# Nanobody substitutions at the interface with a DUF4176 protein

The target was a DUF4176 domain-containing protein from Bacillota.

Target sequence: MLEGLLPVGSVVRLRGGEKLVMIAGFYQATKIPDSPVFDYAGLPYPVGYLDADQMLLFDQGQIEEVFFTGFLNDEGKEFMARIEKLADEVKNG

Starting nanobody, numbered sequentially rather than by an antibody scheme: QVQLVESGGGLVQAGGSLRLSCAASGNIANIKRYGWYRQTPGSQRELVATIFLSGGIGAGNTNYVDSVKGRFTISGDNAKNTVYLQMSSLKPEDTAVYYCNLAVYRASTGEVYNYWGQGTQVTVSS

Predicted starting complex, target first:
Amino acid sequence: MLEGLLPVGSVVRLRGGEKLVMIAGFYQATKIPDSPVFDYAGLPYPVGYLDADQMLLFDQGQIEEVFFTGFLNDEGKEFMARIEKLADEVKNG
Amino acid sequence: QVQLVESGGGLVQAGGSLRLSCAASGNIANIKRYGWYRQTPGSQRELVATIFLSGGIGAGNTNYVDSVKGRFTISGDNAKNTVYLQMSSLKPEDTAVYYCNLAVYRASTGEVYNYWGQGTQVTVSS
């Protein structure tokens, strides 16, 4: 079980999927009516950003396997701490 | 071009079960919401359930109209672009034409596109 959010650059596989996804963003919703706020935005691995319509939105509970945890320096750690603090405010209001 | 094909409707006695399926084909972006709606003659189409499907098999972020909570379950198989509605404890009031809906966000245009199936009849006899 994952305890916190994974940093950008992490590579995961989603439950029931075969293709890998690279984490590229956080806490996004869509213009589709009644959209939830998703934990992550991701891009297909290894292609990355090629077709904007291939971006995925998903929650941490959908992650089945983590193949790589992204790079974290001091700036990255500070960002992740802020984002995790905001998670409670965004998801729970 | 997106096409939705529904199946699984029919006649069933009250208390029974049915499983509806909706298979989507065509140019489908990854950011999408499936929905089931139903309609009786003379009324507006009513939302039944929606799912924001991510990953593979199973449930995503779901919503239900109150009248079906605990009796209907929406689920999907993202790899097959297929969504299901498991209908249990059916009542005569559930009699309607059930429509599959797919809302797709296309980042390339910045717009949401809605697609609808032709509908499948569900008839629940008392």

All structures and changes in binding described here were computed from predicted interfaces, not measured.

## The three CDRs and the target's loops

The first design combined R to I at position 33 with G to N at position 58 and was strongly disfavored by the calculation. In the starting binder, R33 of CDR1 lay against target I32 and hydrogen-bonded to the backbone of P33, while binder G58 had no steady partner. Isoleucine cannot make a side-chain hydrogen bond, but the variant had no reliable pose in which to check that explanation.

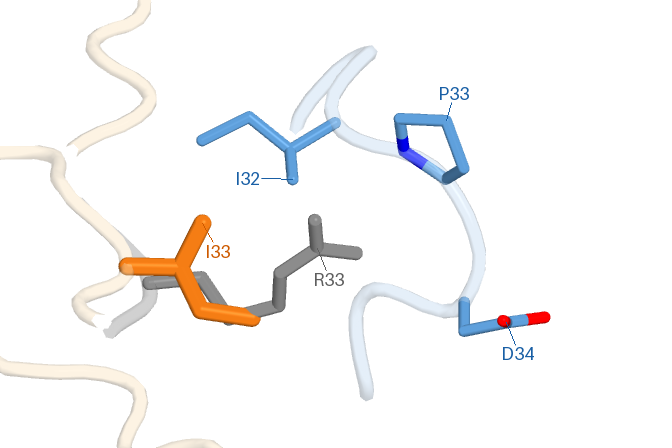
R to I at position 33, with the old side chain gray, the new one orange and target I32, P33 and D34 blue. In every panel, a dashed line is a polar contact in that particular model; only those that persist from model to model count as bonds in the text.

With I to Q at position 57 and G to N at position 58, the modelled interaction stayed about the same. In CDR2, isoleucine had only grazed target R15 and G16, whereas glutamine rested on L14 and R15. Binder N58 remained free, and S54 and G55 gained backbone hydrogen bonds to target L57. The added contacts brought no evident benefit, and the starting sequence remained the current lead.

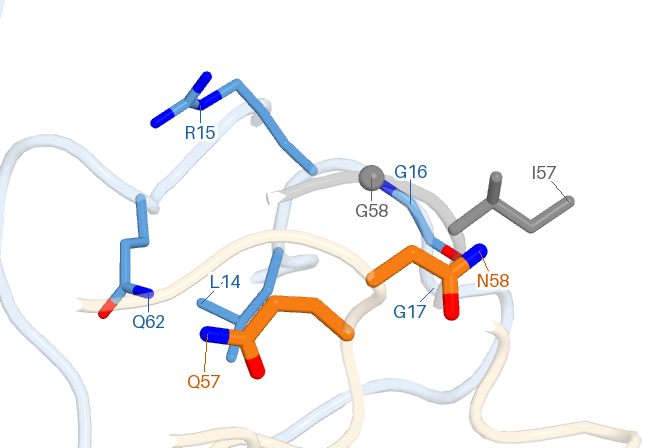
I to Q at position 57 and G to N at position 58, with target L14, R15 and G16.

The predicted effect of R to F at position 33, S to K at position 108 and G to I at position 110 was strongly negative. Besides removing R33, this altered CDR3 where S108 hydrogen-bonded to target D53 and the G110 backbone to target K31. No dependable pose emerged to separate these changes.

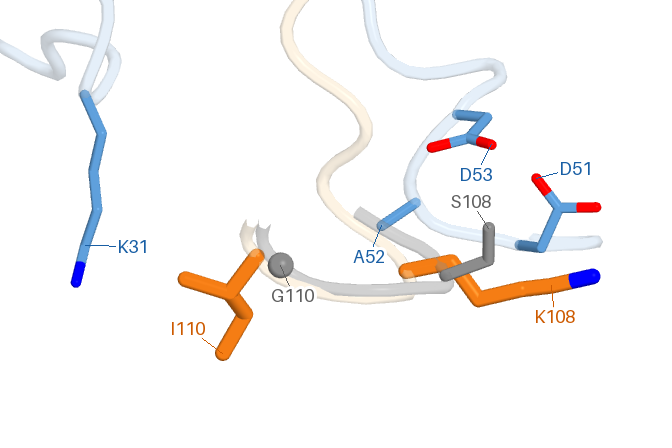
S to K at position 108 and G to I at position 110, with target K31 and D53.

After A to N at position 59 and V to H at position 112, the modelled interface deteriorated. Binder V112 had covered target K31 and I32, but histidine met P33 instead, and position 59 lost a faint contact with target Q62. A compact nonpolar side chain may fit the I32 patch better.

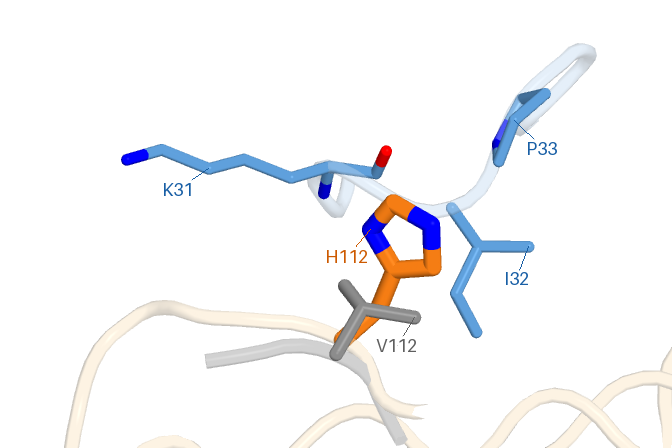
V to H at position 112, with target K31, I32 and P33.

R to P at position 33 with R to S at position 106 was predicted to diminish binding greatly. The variant could not be placed confidently. Binder R106 had only brushed target D53, so losing the contacts of R33, or constraining CDR1 with proline, seemed the likelier cause.

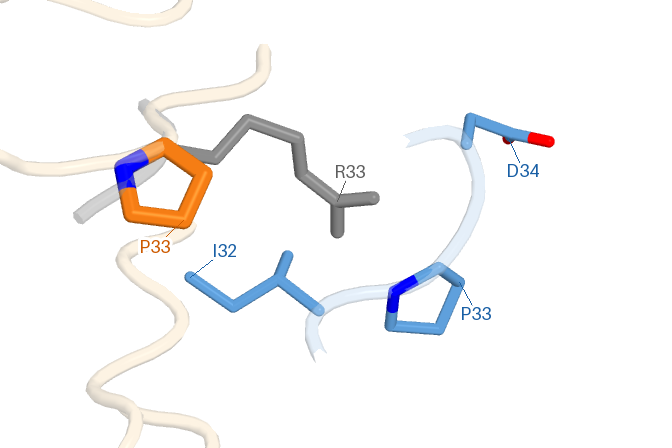
R to P at position 33, with target I32, P33 and D34.

The modelled interaction became much weaker with R to G at position 33, Y to D at position 105 and V to T at position 112. The original side chains all leaned on target I32. Smaller or more polar replacements plausibly uncovered it, although the new pose was too uncertain to tell.

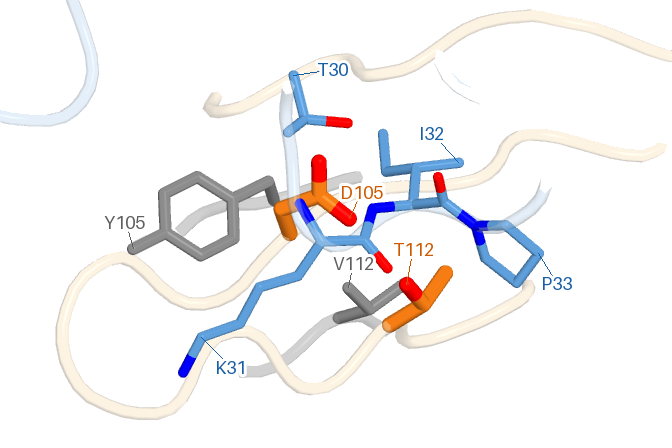
Y to D at position 105 and V to T at position 112, with target T30 through P33.

G to N at position 58 together with A to P at position 107 improved the modelled interface. Binder A107 had touched target A52 and made a backbone hydrogen bond to D53. Proline gave up that bond but fitted against A52, D53 and M55, and its ring may have steadied CDR3. Binder A103 and Y105 also gained contacts with target I32 and T30, respectively. Binder N58 still had no steady partner, which pointed toward proline without isolating it. Both substitutions were carried forward in the current lead.

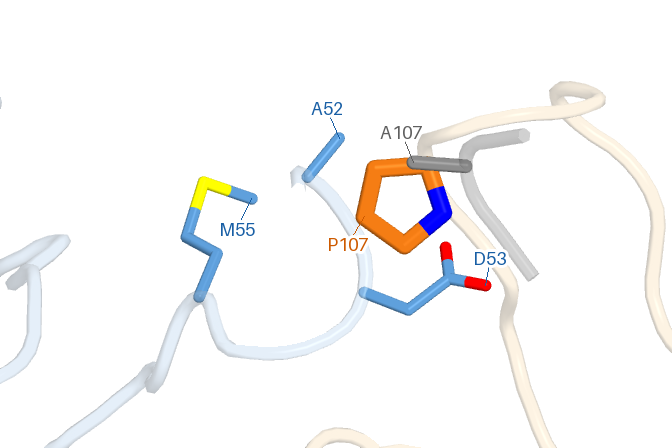
A to P at position 107, with target A52, D53 and M55.

## CDR1, CDR2 and the surface around target F38 and L57

Against this lead, the calculation disfavored I to S at position 31, G to T at position 55 and I to N at position 57. Binder I31 had nestled among target T30, M55 and L57, which serine hardly reached. Binder T55 kept the backbone bond to target L57 and N57 added one to target R15, but these apparently did not offset the lost nonpolar packing.

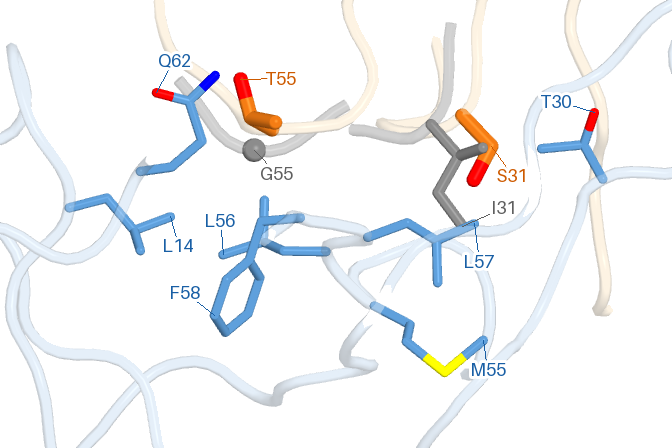
I to S at position 31 and G to T at position 55, with target T30, M55, L57 and F58.

N to F at position 30, R to S at position 33 and Y to M at position 105 had a large negative predicted effect. Binder N30 had hydrogen-bonded to the backbone of target D53 and Q54, and Y105 had spanned target T30 to I32. With R33 also gone and no trustworthy pose, the cause remained unresolved.

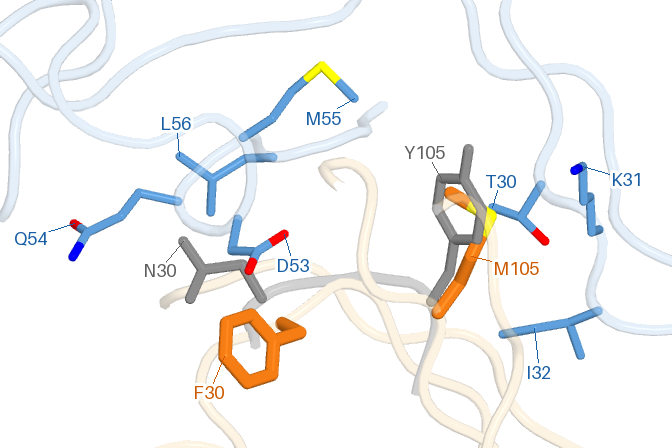
N to F at position 30 and Y to M at position 105, with target T30 through I32 and D53 through L56.

The next design carried F to V at position 52, V to I at position 104 and R to K at position 106, and the modelled interaction got weaker. Binder V52 retained target S35, P36 and F38 but no longer reached I32 or D34, suggesting that the ring's size mattered. Binder positions 103 and 104 also lost touch with target I32, while K106 preserved the contact with D53.

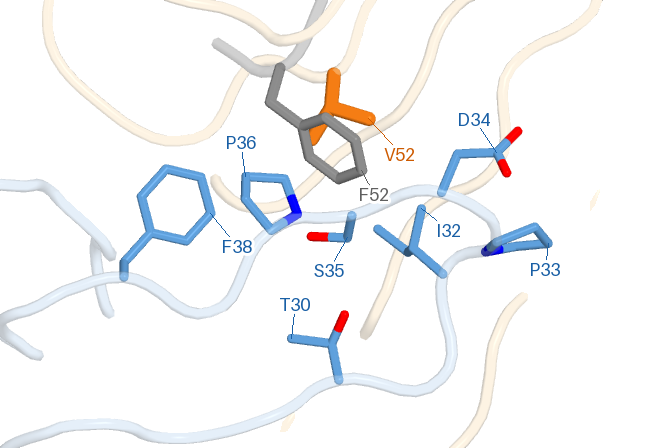
F to V at position 52, with target I32, D34, S35, P36 and F38.

With F to Y at position 52 and S to D at position 54, the modelled interface deteriorated sharply. Tyrosine kept the ring's contacts except target D34. Binder S54 had rested on target F38 and L57 and bonded to the L57 backbone, whereas aspartate merely skimmed L56 to F58. A charge probably suited this nonpolar surface poorly, though tyrosine may also have contributed.

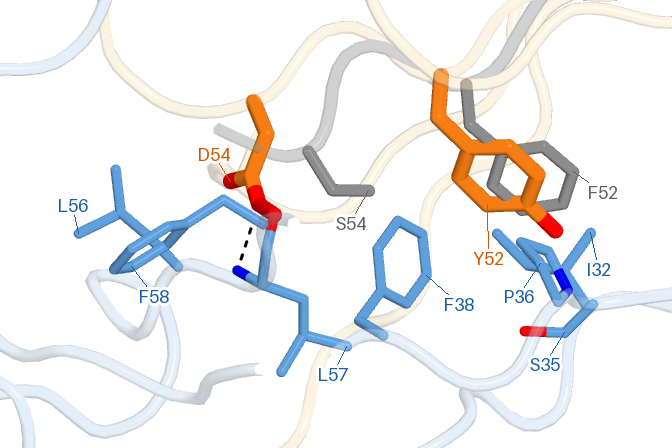
F to Y at position 52 and S to D at position 54, with target P36, F38 and L57.

S to Y at position 54, G to R at position 55 and A to R at position 59 were together predicted to diminish binding. Binder Y54 touched target F38 and Q62 and hydrogen-bonded to D59, R55 reached target L14, and R59 found no steady partner. Positions 54 and 55 both lost their backbone bonds to target L57, suggesting that the added bulk displaced CDR2 from that strand.

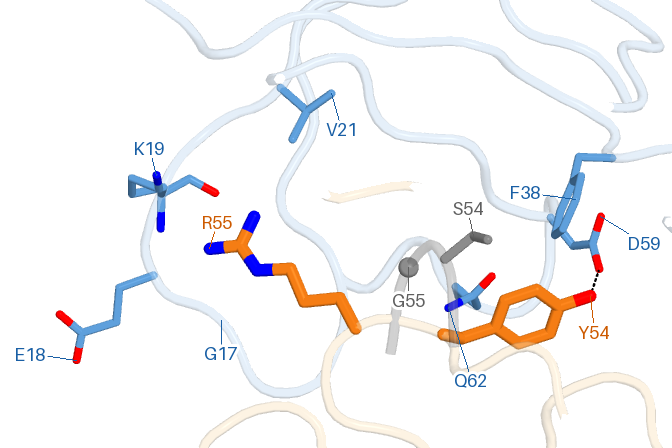
S to Y at position 54 and G to R at position 55, with target K19, F38, D59 and Q62.

The calculation heavily disfavored I to L at position 31, R to M at position 33 and G to D at position 56. Leucine changed the shape presented to target T30, M55 and L57, and methionine lacked arginine's hydrogen-bond donors. Binder G56 had scarcely met target R15. Without a reliable pose, none of the new contacts could be judged.

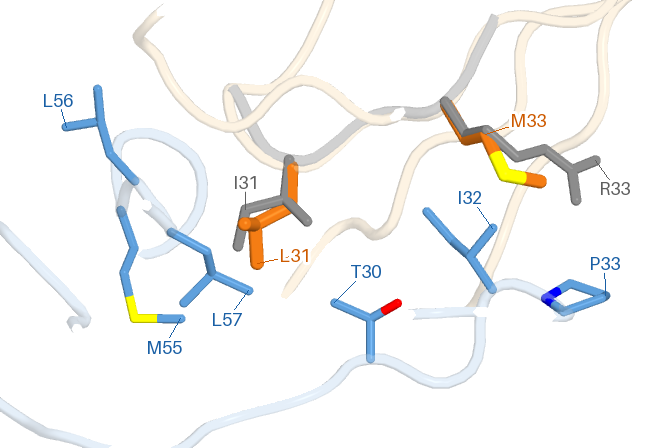
I to L at position 31 and R to M at position 33, with target T30, I32, P33, M55 and L57.

## The target loop from A52 to M55

For N to R at position 30 with V to Q at position 112, the predicted effect was negative. Binder R30 hydrogen-bonded to target Q54 but lost the backbone bond to D53, and Q112 kept target I32 but not K31. Other binder contacts with target D53 and M55 disappeared too, suggesting a looser fit along this loop.

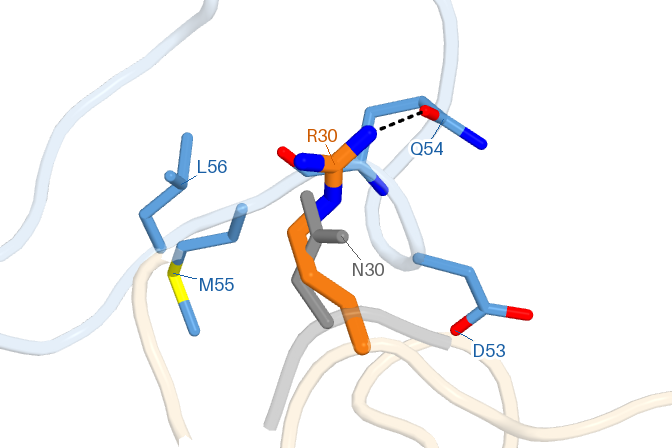
N to R at position 30, with target D53 through L56.

N to H at position 30 and P to R at position 107 weakened the modelled interaction. Binder R107 made hydrogen bonds to target Q28 and D53, but H30 lost the backbone bond to D53. Again binder A29 and R106 came away from target D53, and I31 from M55. The repetition suggested that larger residues at position 30 disturbed their surroundings.

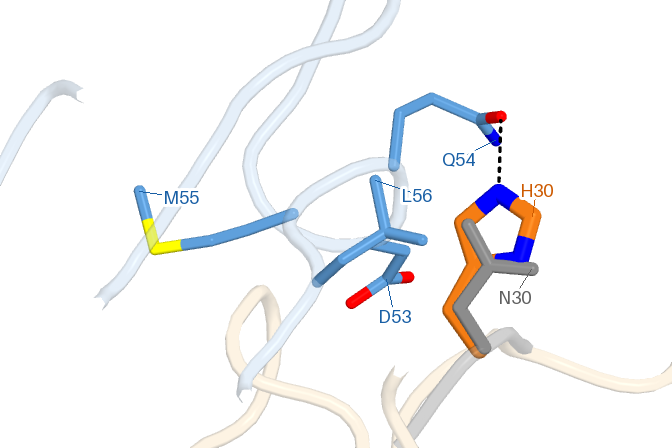
N to H at position 30, with target D53 through L56.

Combining R to Y at position 33, G to D at position 55 and S to T at position 108 was predicted to diminish binding severely. The original residues had hydrogen-bonded to target P33, L57 and D53, respectively. Like the earlier designs lacking R33, this one yielded no credible pose.

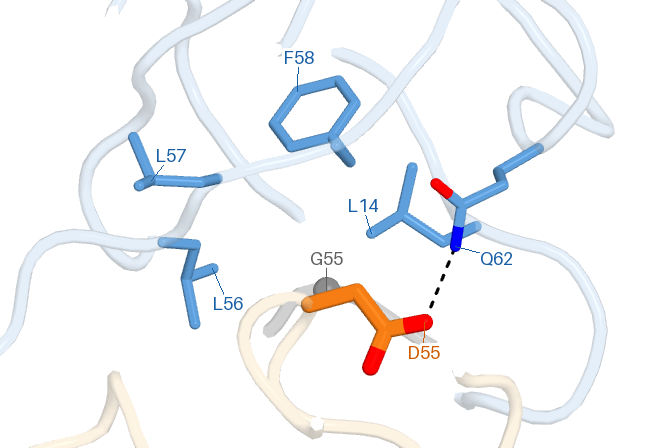
G to D at position 55, with target L14, L56, L57 and F58.

## CDR2 and CDR3 across the site

The modelled interface deteriorated with S to D at position 54, A to P at position 59 and R to Y at position 106. Binder D54 again lost the backbone bond to target L57 and made only glancing contacts, consistent with a poor setting for a carboxylate. Binder Y106 stayed against target D53, while P59 had no steady contact.

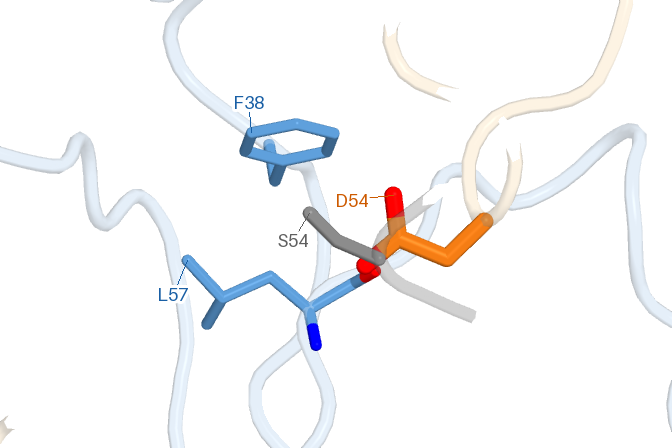
S to D at position 54, with target F38 and L57.

F to Y at position 52 with P to F at position 107 was strongly disfavored by the calculation. Binder Y52 exchanged contact with target D34 for a hydrogen bond to the S35 backbone. Binder F107 reached target A52, M55 and L57, possibly crowding binder I31, which lost M55. These contacts did not explain so large a decline.

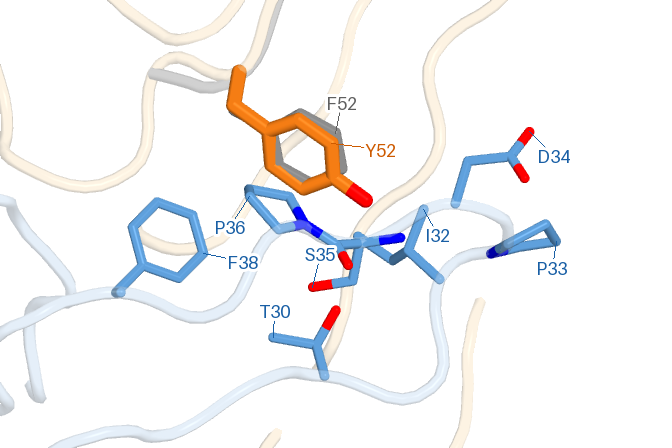
F to Y at position 52, with target I32, D34, S35, P36 and F38.

S to M at position 54, G to D at position 56 and Y to H at position 105 were together predicted to boost binding. Binder M54 gave up serine's backbone bond but spread over target F38, L56 and L57, a plausible match for a flexible nonpolar chain. Where glycine had grazed target R15, D56 formed a salt bridge with K19. Binder H105 kept tyrosine's packing and added a hydrogen bond to the target K31 backbone.

Elsewhere, binder N58 gained a backbone bond to target G16, and N30 traded its bonds to the target backbone for one to the Q54 side chain. No substitution could be credited alone, and all three were kept.

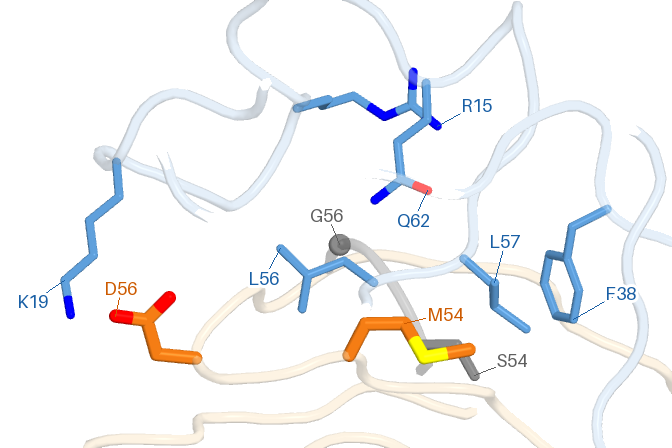
S to M at position 54 and G to D at position 56, with target K19, F38, L56 and L57.

## The whole interface

That last design was the best overall, and the calculation strongly favored it over the start. It carried M54, D56, N58, H105 and P107, and its interface was predicted with confidence.

Final sequence: QVQLVESGGGLVQAGGSLRLSCAASGNIANIKRYGWYRQTPGSQRELVATIFLMGDINAGNTNYVDSVKGRFTISGDNAKNTVYLQMSSLKPEDTAVYYCNLAVHRPSTGEVYNYWGQGTQVTVSS

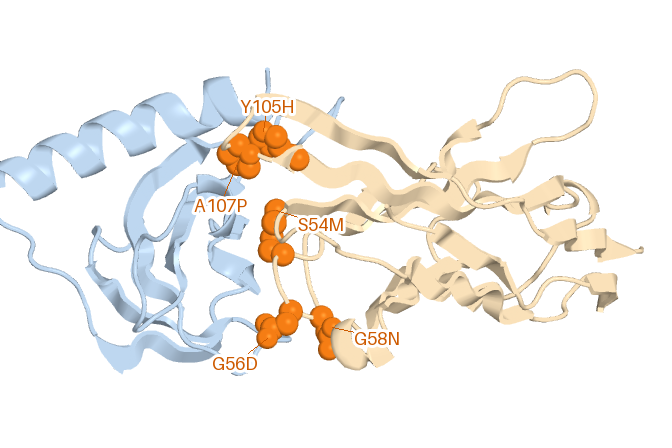
The final complex, with the target pale blue, the binder pale orange and side chains that differ from the start as orange spheres.

The predictions favored a binder that surrounded target I32 with R33, a ring at position 105 and a compact nonpolar V112. Every design replacing R33 fared far worse, although each also carried other substitutions. Along target A52 to M55, the preferred binder residues were a small polar N30, a rigid P107 and a hydrogen-bonding S108, with R106 pairing with target D53 and a nonpolar I31 nearby. In CDR2, the favored combination was aromatic F52 and flexible, nonpolar M54 over the surface around target F38, glycine at position 55, and acidic D56 facing target K19.

The predictions argued against replacing binder R33 or F52, enlarging positions 30 or 55, putting aspartate at 54 or a bulky residue at 107, and making positions 31 or 112 polar. Because substitutions always came in groups, these preferences remained inferences, but new hydrogen bonds seldom rescued a design that had lost nonpolar packing.